Target: an HTH domain-containing protein from Methanosarcinaceae (the sequence may be one domain of it): MDQIDREFINFYQRVGKAYGMDSLTSTIVARLFIEPGEVSIKELAEETGYSLASVSNKVRQLEPSGFM
Starting nanobody, with both chains numbered sequentially: QVQLQESGGGLVAAGGSLRLSCAASGNTSSIIVLGWYRQAPGKERELVASILNNGITVYADSVKGRFTISRDNAKNTVYLAMASLKPEDTAVYYCAALTLRRPPDDPDVYVVKLYWGQGTQVTVSS

The predicted pose of the binder on its target:
Amino acid sequence: MDQIDREFINFYQRVGKAYGMDSLTSTIVARLFIEPGEVSIKELAEETGYSLASVSNKVRQLEPSGFM
Amino acid sequence: QVQLQESGGGLVAAGGSLRLSCAASGNTSSIIVLGWYRQAPGKERELVASILNNGITVYADSVKGRFTISRDNAKNTVYLAMASLKPEDTAVYYCAALTLRRPPDDPDVYVVKLYWGQGTQVTVSS
């Protein structure tokens, strides 16, 4: 992950917090934007520094509910 | 597969307004974030505004209070209402969709894809 990616993550976290997005959600969303593809809950937890349980629960909350 | 179609760009005087539209089609039920990014000449693409599937909206500091992101679920369309436009807002504006899907074979793996529209030019004259 290069310097530009770190700056984007930091920016998204700061802006997200200002609009009521919790830190875990902001970090996950920013990470997924930077590196799309296949990703495991274990990889997300390792890369974000949050617990496996926290990441698993948050991703389940983010799963599609009809953004149609 | 998701397709995004932008419209609404153009030339506008400083202080003016525009409304951008982004119509999404295809597997839109997998979208978790839909938003607008922009890229000015010689600059990197930057976030302008996004809306999550839970309704939370996020804005860049540079557009706060001037731009509003909204959605029309019946039309699968997201809008960016742009007011009090400045020459610094001149850029190509891109719609982006982040999708998340869980394959049935592996419950701990997600497939994440990022889709971009073609871009629409916004030019703000002084």

The structures and the verdicts below are both computed, coming from a prediction model's view of the interface and not from any laboratory measurement.

Round 1. The parent, meaning the best design so far, is here the starting nanobody. Two mutations go into CDR2 together: T to I at position 57 and Y to S at position 59. T57 only grazes the target's Y19, while Y59 lies against that same tyrosine. Does the pair help?

Result: It ranks about level with the parent, which stays. I57 still only grazes Y19 and S59 still touches it, but the neighboring V58 loses its own contact with Y19. Swapping a large aromatic for a tiny polar residue might be expected to cost something, yet with two changes made at once, neither effect can be read separately.

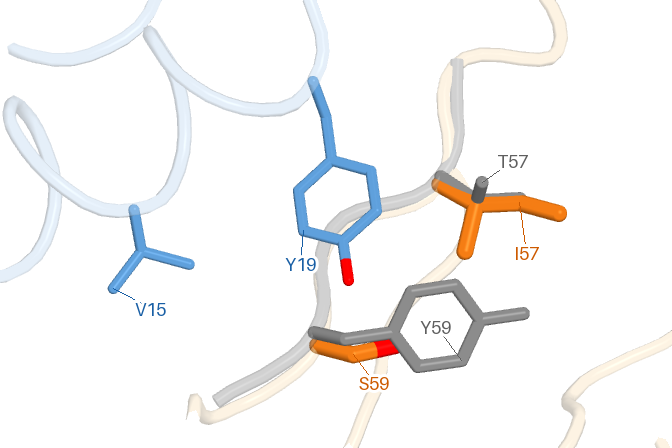
Close-up of Y59S and T57I near the target's V15 and Y19, with the old side chains gray, the new ones orange and the target's residues blue. Dashes in these pictures mark polar contacts in a single prediction; only those that persist from model to model count as bonds in the text.

Round 2. In CDR3, D to Y at position 108. In the parent, D108 sits at the edge of the contact, just brushing the target's V39, S40 and I41. What does an aromatic do here?

Result: No real change in predicted binding, so the parent stays. Y108 gains a hydrogen bond between its backbone and that of the target's I41, while I32 in CDR1 loses its contact with P64. The gain and the loss may offset each other, though the contacts don't prove it.

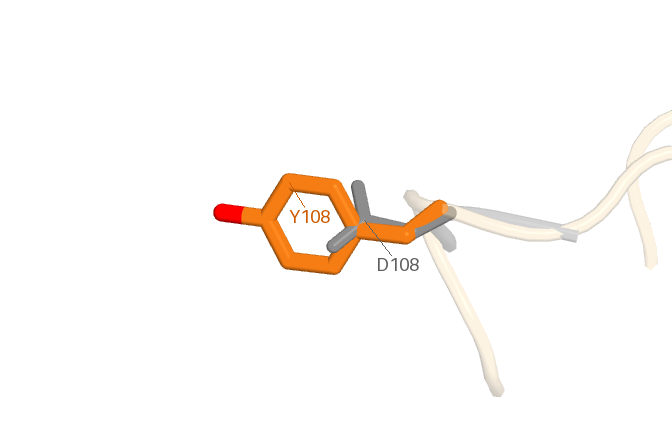
Close-up of D108Y, where no target residue is close enough to be drawn.

Round 3. Back to CDR2, with a single mutation: Y to L at position 59. Y59 rests against the target's Y19. Is an aliphatic side chain a better partner for that ring?

Result: The variant ranks higher and becomes the parent. L59 touches the same Y19, so the contact is kept, not added. A plausible reason is that leucine stays hydrophobic without bringing a hydroxyl group into the contact.

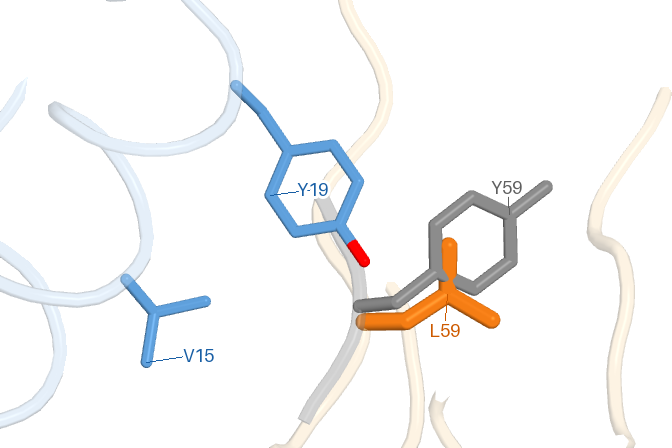
Close-up of Y59L beside the target's V15 and Y19.

Round 4. In CDR1, I to L at position 31. I31 packs against F67, near the end of the target chain. Does moving the branch point of the side chain matter?

Result: Hardly at all; the two are equal in predicted affinity, and the parent is kept. L31 leaves F67 and only skims P64. Since the ranking holds without the F67 contact, that contact probably contributes little.

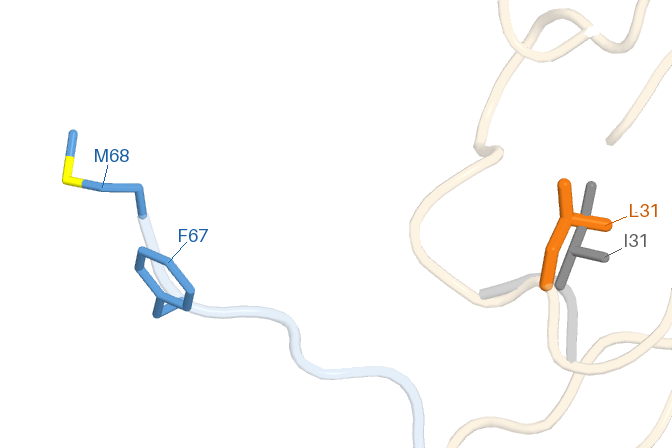
Close-up of I31L near the target's F67 and M68.

Round 5. Also in CDR1, L to N at position 34, which replaces a greasy side chain with a polar one. L34 packs on the target's F67. What happens when that contact is put at risk?

Result: The mutation is expected to enhance affinity, and the design carrying N34 as well as L59 is the new parent. N34 has no lasting contact with the target, while K64, in the framework after CDR2, now packs on Y19. The contacts don't clearly explain the gain.

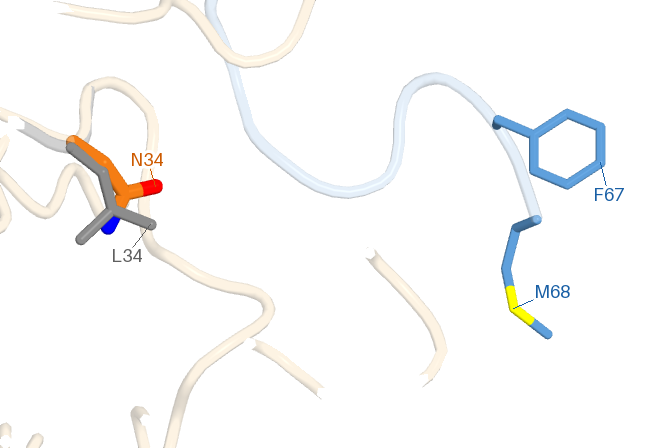
Close-up of L34N near the target's F67 and M68.

Round 6. In CDR3, V to L at position 111. V111 lightly touches the target's G37 and E38. Can a slightly longer side chain make more of this spot?

Result: Predicted binding is unchanged, and the parent stays. L111 does settle more firmly on E38, but a hydrophobic side chain has little to gain from a charged neighbor, which may be why the extra contact earns nothing.

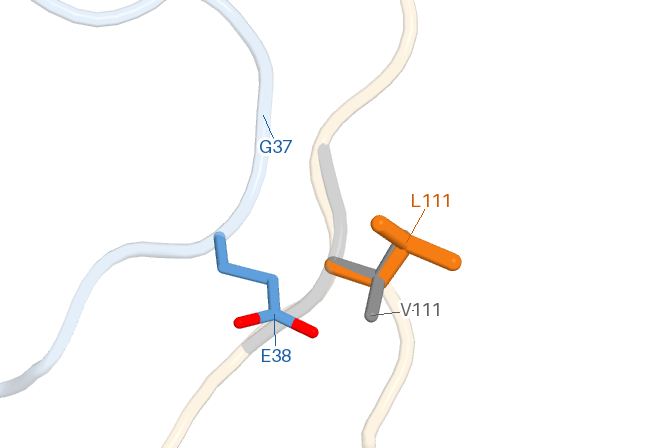
Close-up of V111L near the target's G37 and E38.

Round 7. L to Y at position 59 in CDR2, undoing the change from round 3 while N34 remains. L59 packs on the target's Y19. Does the tyrosine fare any differently in this new setting?

Result: It is a poorer predicted binder, and the parent keeps L59. Y59 still packs on Y19, so the difference lies in the kind of contact, not its presence. This agrees with round 3: leucine seems to suit this tyrosine better than a second tyrosine does.

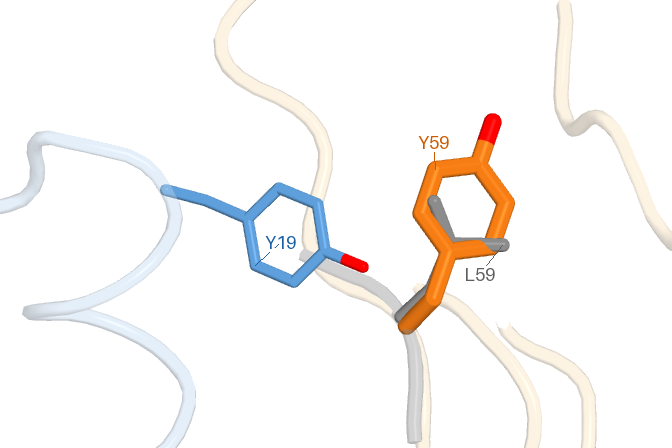
Close-up of L59Y beside the target's Y19.

Round 8. In CDR1, V to I at position 33. V33 packs on the target's V29 and F33, in the hydrophobic middle of the interface. Is there room for one more carbon?

Result: Predicted binding is much weaker, and the mutation is dropped. I33 touches the same two residues, and V58 even picks up Y19, but the framework residue L47 lets go of F11. The likeliest reading is that this spot is already full, so added bulk disturbs its surroundings.

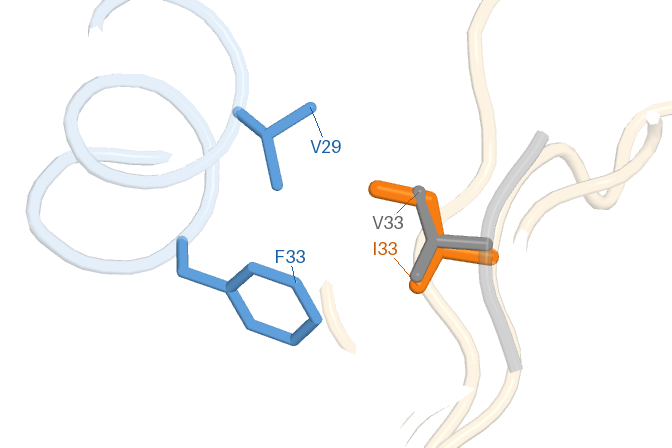
Close-up of V33I against the target's V29 and F33.

Round 9. In CDR3, R to G at position 102. R102 forms a salt bridge with the target's E63. How much does that pairing matter?

Result: The variant ranks worse, so R102 stays. G102 has no lasting contact with the target. D108 gains a backbone-to-backbone hydrogen bond with I41, but this doesn't make up the difference. Losing a positive charge opposite a glutamate is the probable cause.

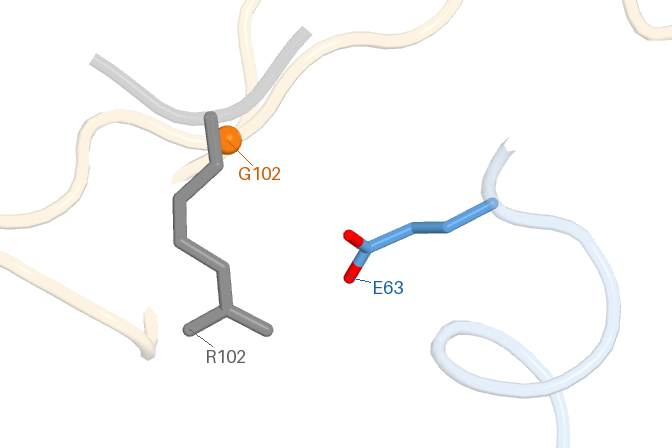
Close-up of R102G near the target's E63.

Round 10. L to V at position 59 in CDR2. L59 packs on the target's Y19, and valine is also aliphatic but shorter. Does the length count?

Result: Not noticeably; the designs rank alike and the parent stands. V59 still packs on Y19, although K64 loses its contact there. It appears that an aliphatic side chain is what this position needs, with some tolerance in size.

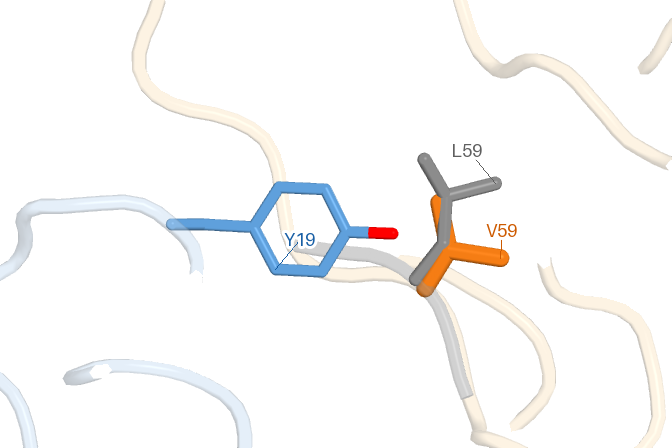
Close-up of L59V beside the target's Y19.

Round 11. Two mutations together: S to V at position 29 in CDR1 and V to S at position 112 in CDR3. S29 just reaches the target's P64. V112 packs on L32 and P36, and its backbone hydrogen-bonds with that of G37. What does the exchange do?

Result: The pair ranks far lower, and neither change is kept. V29 still only reaches P64. S112 keeps L32 and the backbone bond, and its side chain adds a hydrogen bond to the backbone of G37, but it loses P36; elsewhere L100 loses E63, and D108 gains a backbone bond with I41. Putting a polar group in a greasy contact is a reasonable suspect, but the pair can't be split.

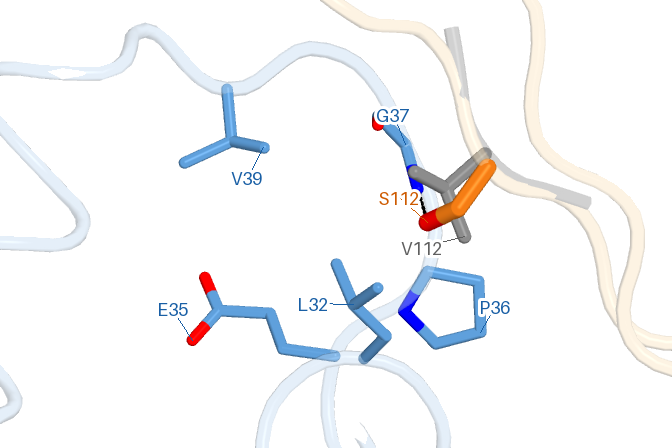
Close-up of V112S near the target's L32, E35, P36, G37 and V39.

Round 12. In CDR2, L to R at position 52. L52 packs on the target's M21. Can a long, charged side chain take its place?

Result: Predicted binding is far weaker, and L52 is retained. The model no longer settles on a trustworthy placement for the complex, so no new contacts can be read. A positive charge is a poor replacement for a hydrophobic partner of methionine, which probably explains the drop.

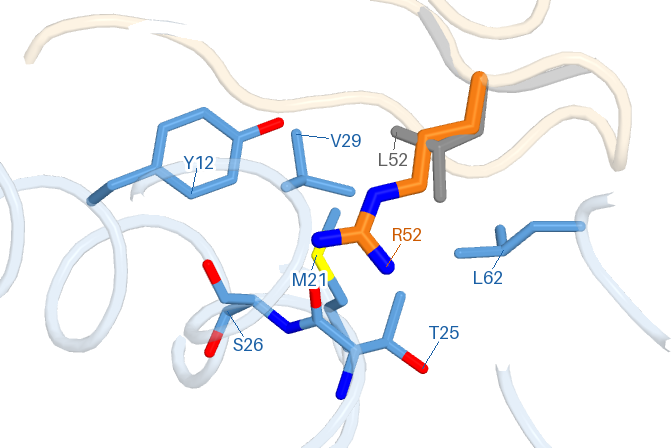
Close-up of L52R, with the variant laid onto the earlier design's pose, near the target's Y12, M21, T25, S26, V29 and L62.

Round 13. In CDR3, L to F at position 98. L98 packs on the target's L32 and F33. Would an aromatic ring fill this greasy area better?

Result: The mutation is expected to reduce affinity severely, and the parent stays. F98 holds L32 and F33 and adds P36, yet K64 loses Y19 and L114 loses F33. More contact at one residue doesn't mean a better interface; the larger ring is probably too bulky here.

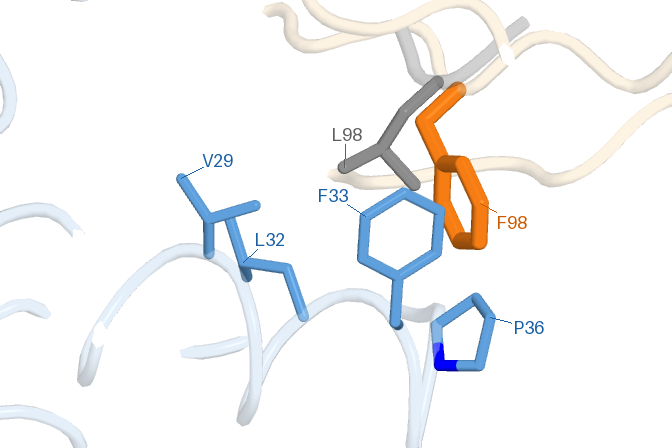
Close-up of L98F near the target's V29, L32, F33 and P36.

Round 14. V to I at position 33 in CDR1, now joined by V to I at position 58 in CDR2. V33 packs on the target's V29 and F33, and V58 on V15. Can the second isoleucine change the picture seen in round 8?

Result: The double mutant ranks far worse than the parent. I33 keeps its contacts, and I58 reaches F11 and Y12 as well as V15. Y37 gains F8 and D108 a backbone bond with I41, but I56 loses M21, and both L59 and K64 lose Y19. V33I alone was already this damaging, so the share due to V58I remains unknown.

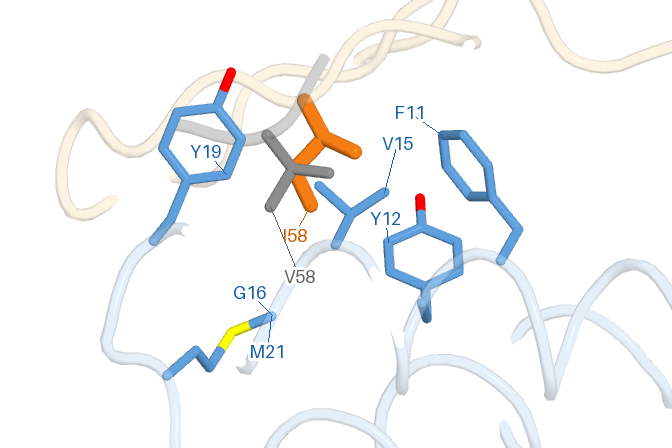
Close-up of V58I near the target's F11, Y12, V15, G16, Y19 and M21.

Round 15. Another pair: L to F at position 59 in CDR2 and V to T at position 112 in CDR3. L59 packs on the target's Y19; V112 packs on L32 and P36 and shares a backbone hydrogen bond with G37. How does this combination do?

Result: It is a much poorer predicted binder, and both changes are discarded. F59 still packs on Y19. T112 behaves as S112 did, keeping L32 and the backbone bond, gaining a side-chain hydrogen bond to the backbone of G37 and losing P36, while D108 gains its backbone bond with I41. The two effects can't be separated, though a polar residue at 112 has now accompanied two large drops.

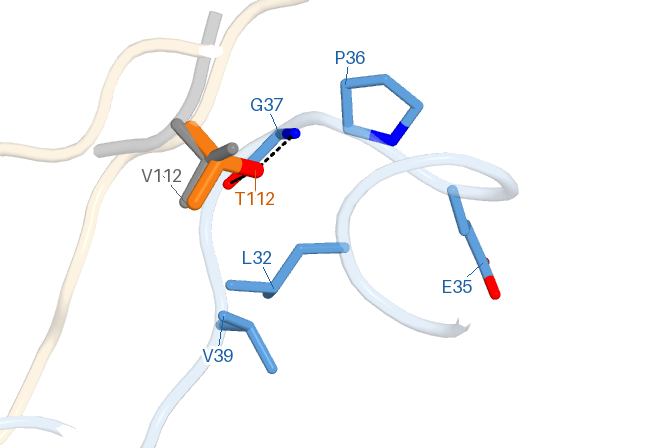
Close-up of V112T near the target's L32, E35, P36, G37 and V39.

Round 16. Two mutations in CDR3: D to W at position 108 and Y to L at position 110. D108 only brushes V39, S40 and I41. Y110 shares a backbone hydrogen bond with V39, packs on I41, V59 and E63, and also hydrogen-bonds to E63. Is the trade worthwhile?

Result: Predicted binding is stronger, and this design becomes the parent. W108 packs on I41 and forms a backbone bond with it. L110 keeps the V39 bond and its packing on I41 and V59 but gives up E63; I32 also loses P64. Extra hydrophobic contact around I41 may account for the gain, though the credit can't be divided between the two.

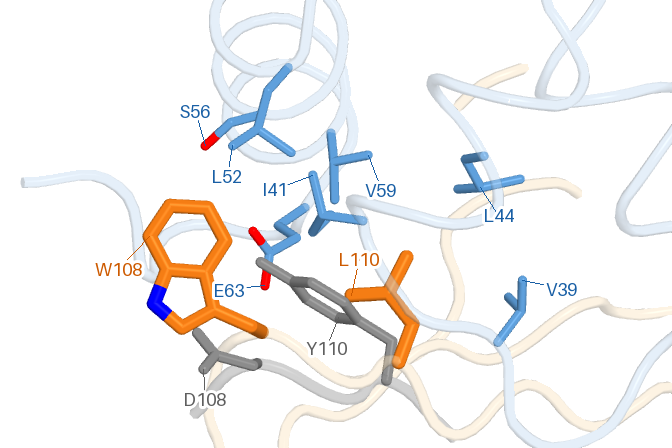
Close-up of Y110L and D108W near the target's V39, I41, L44, L52, S56, V59 and E63.

The best design overall is therefore the one from round 16, carrying L34N, Y59L, D108W and Y110L. It ranks far better than the starting nanobody, with a confidently predicted interface.
Final design: QVQLQESGGGLVAAGGSLRLSCAASGNTSSIIVNGWYRQAPGKERELVASILNNGITVLADSVKGRFTISRDNAKNTVYLAMASLKPEDTAVYYCAALTLRRPPDDPWVLVVKLYWGQGTQVTVSS

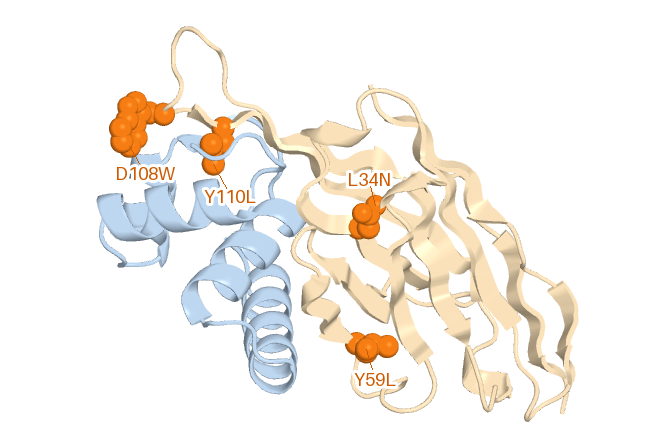
The whole final complex, with the target pale blue, the binder pale orange and the side chains that differ from the start shown as orange spheres.

The predictions favor a binder that meets this target with a closely fitted hydrophobic center. V33 and L98, against V29, L32 and F33, are best left at their present size, since a larger residue at either ranks far lower. L52 should stay hydrophobic opposite M21, and arginine is the choice to avoid there. Position 59 favors an aliphatic side chain against Y19: leucine beats tyrosine in both directions and valine matches it, while phenylalanine was tried only alongside V112T. V112 is best kept as valine beside L32 and P36, with the caution that serine and threonine were each tested with a second mutation. At the rim, R102 should keep its positive charge facing E63. Tryptophan at 108 with leucine at 110 is favored near I41 as a pair; tyrosine alone at 108, in an earlier parent, made no difference. Positions 31 and 111 tolerate the small changes tried, and asparagine is preferred at 34 for reasons the contacts leave open.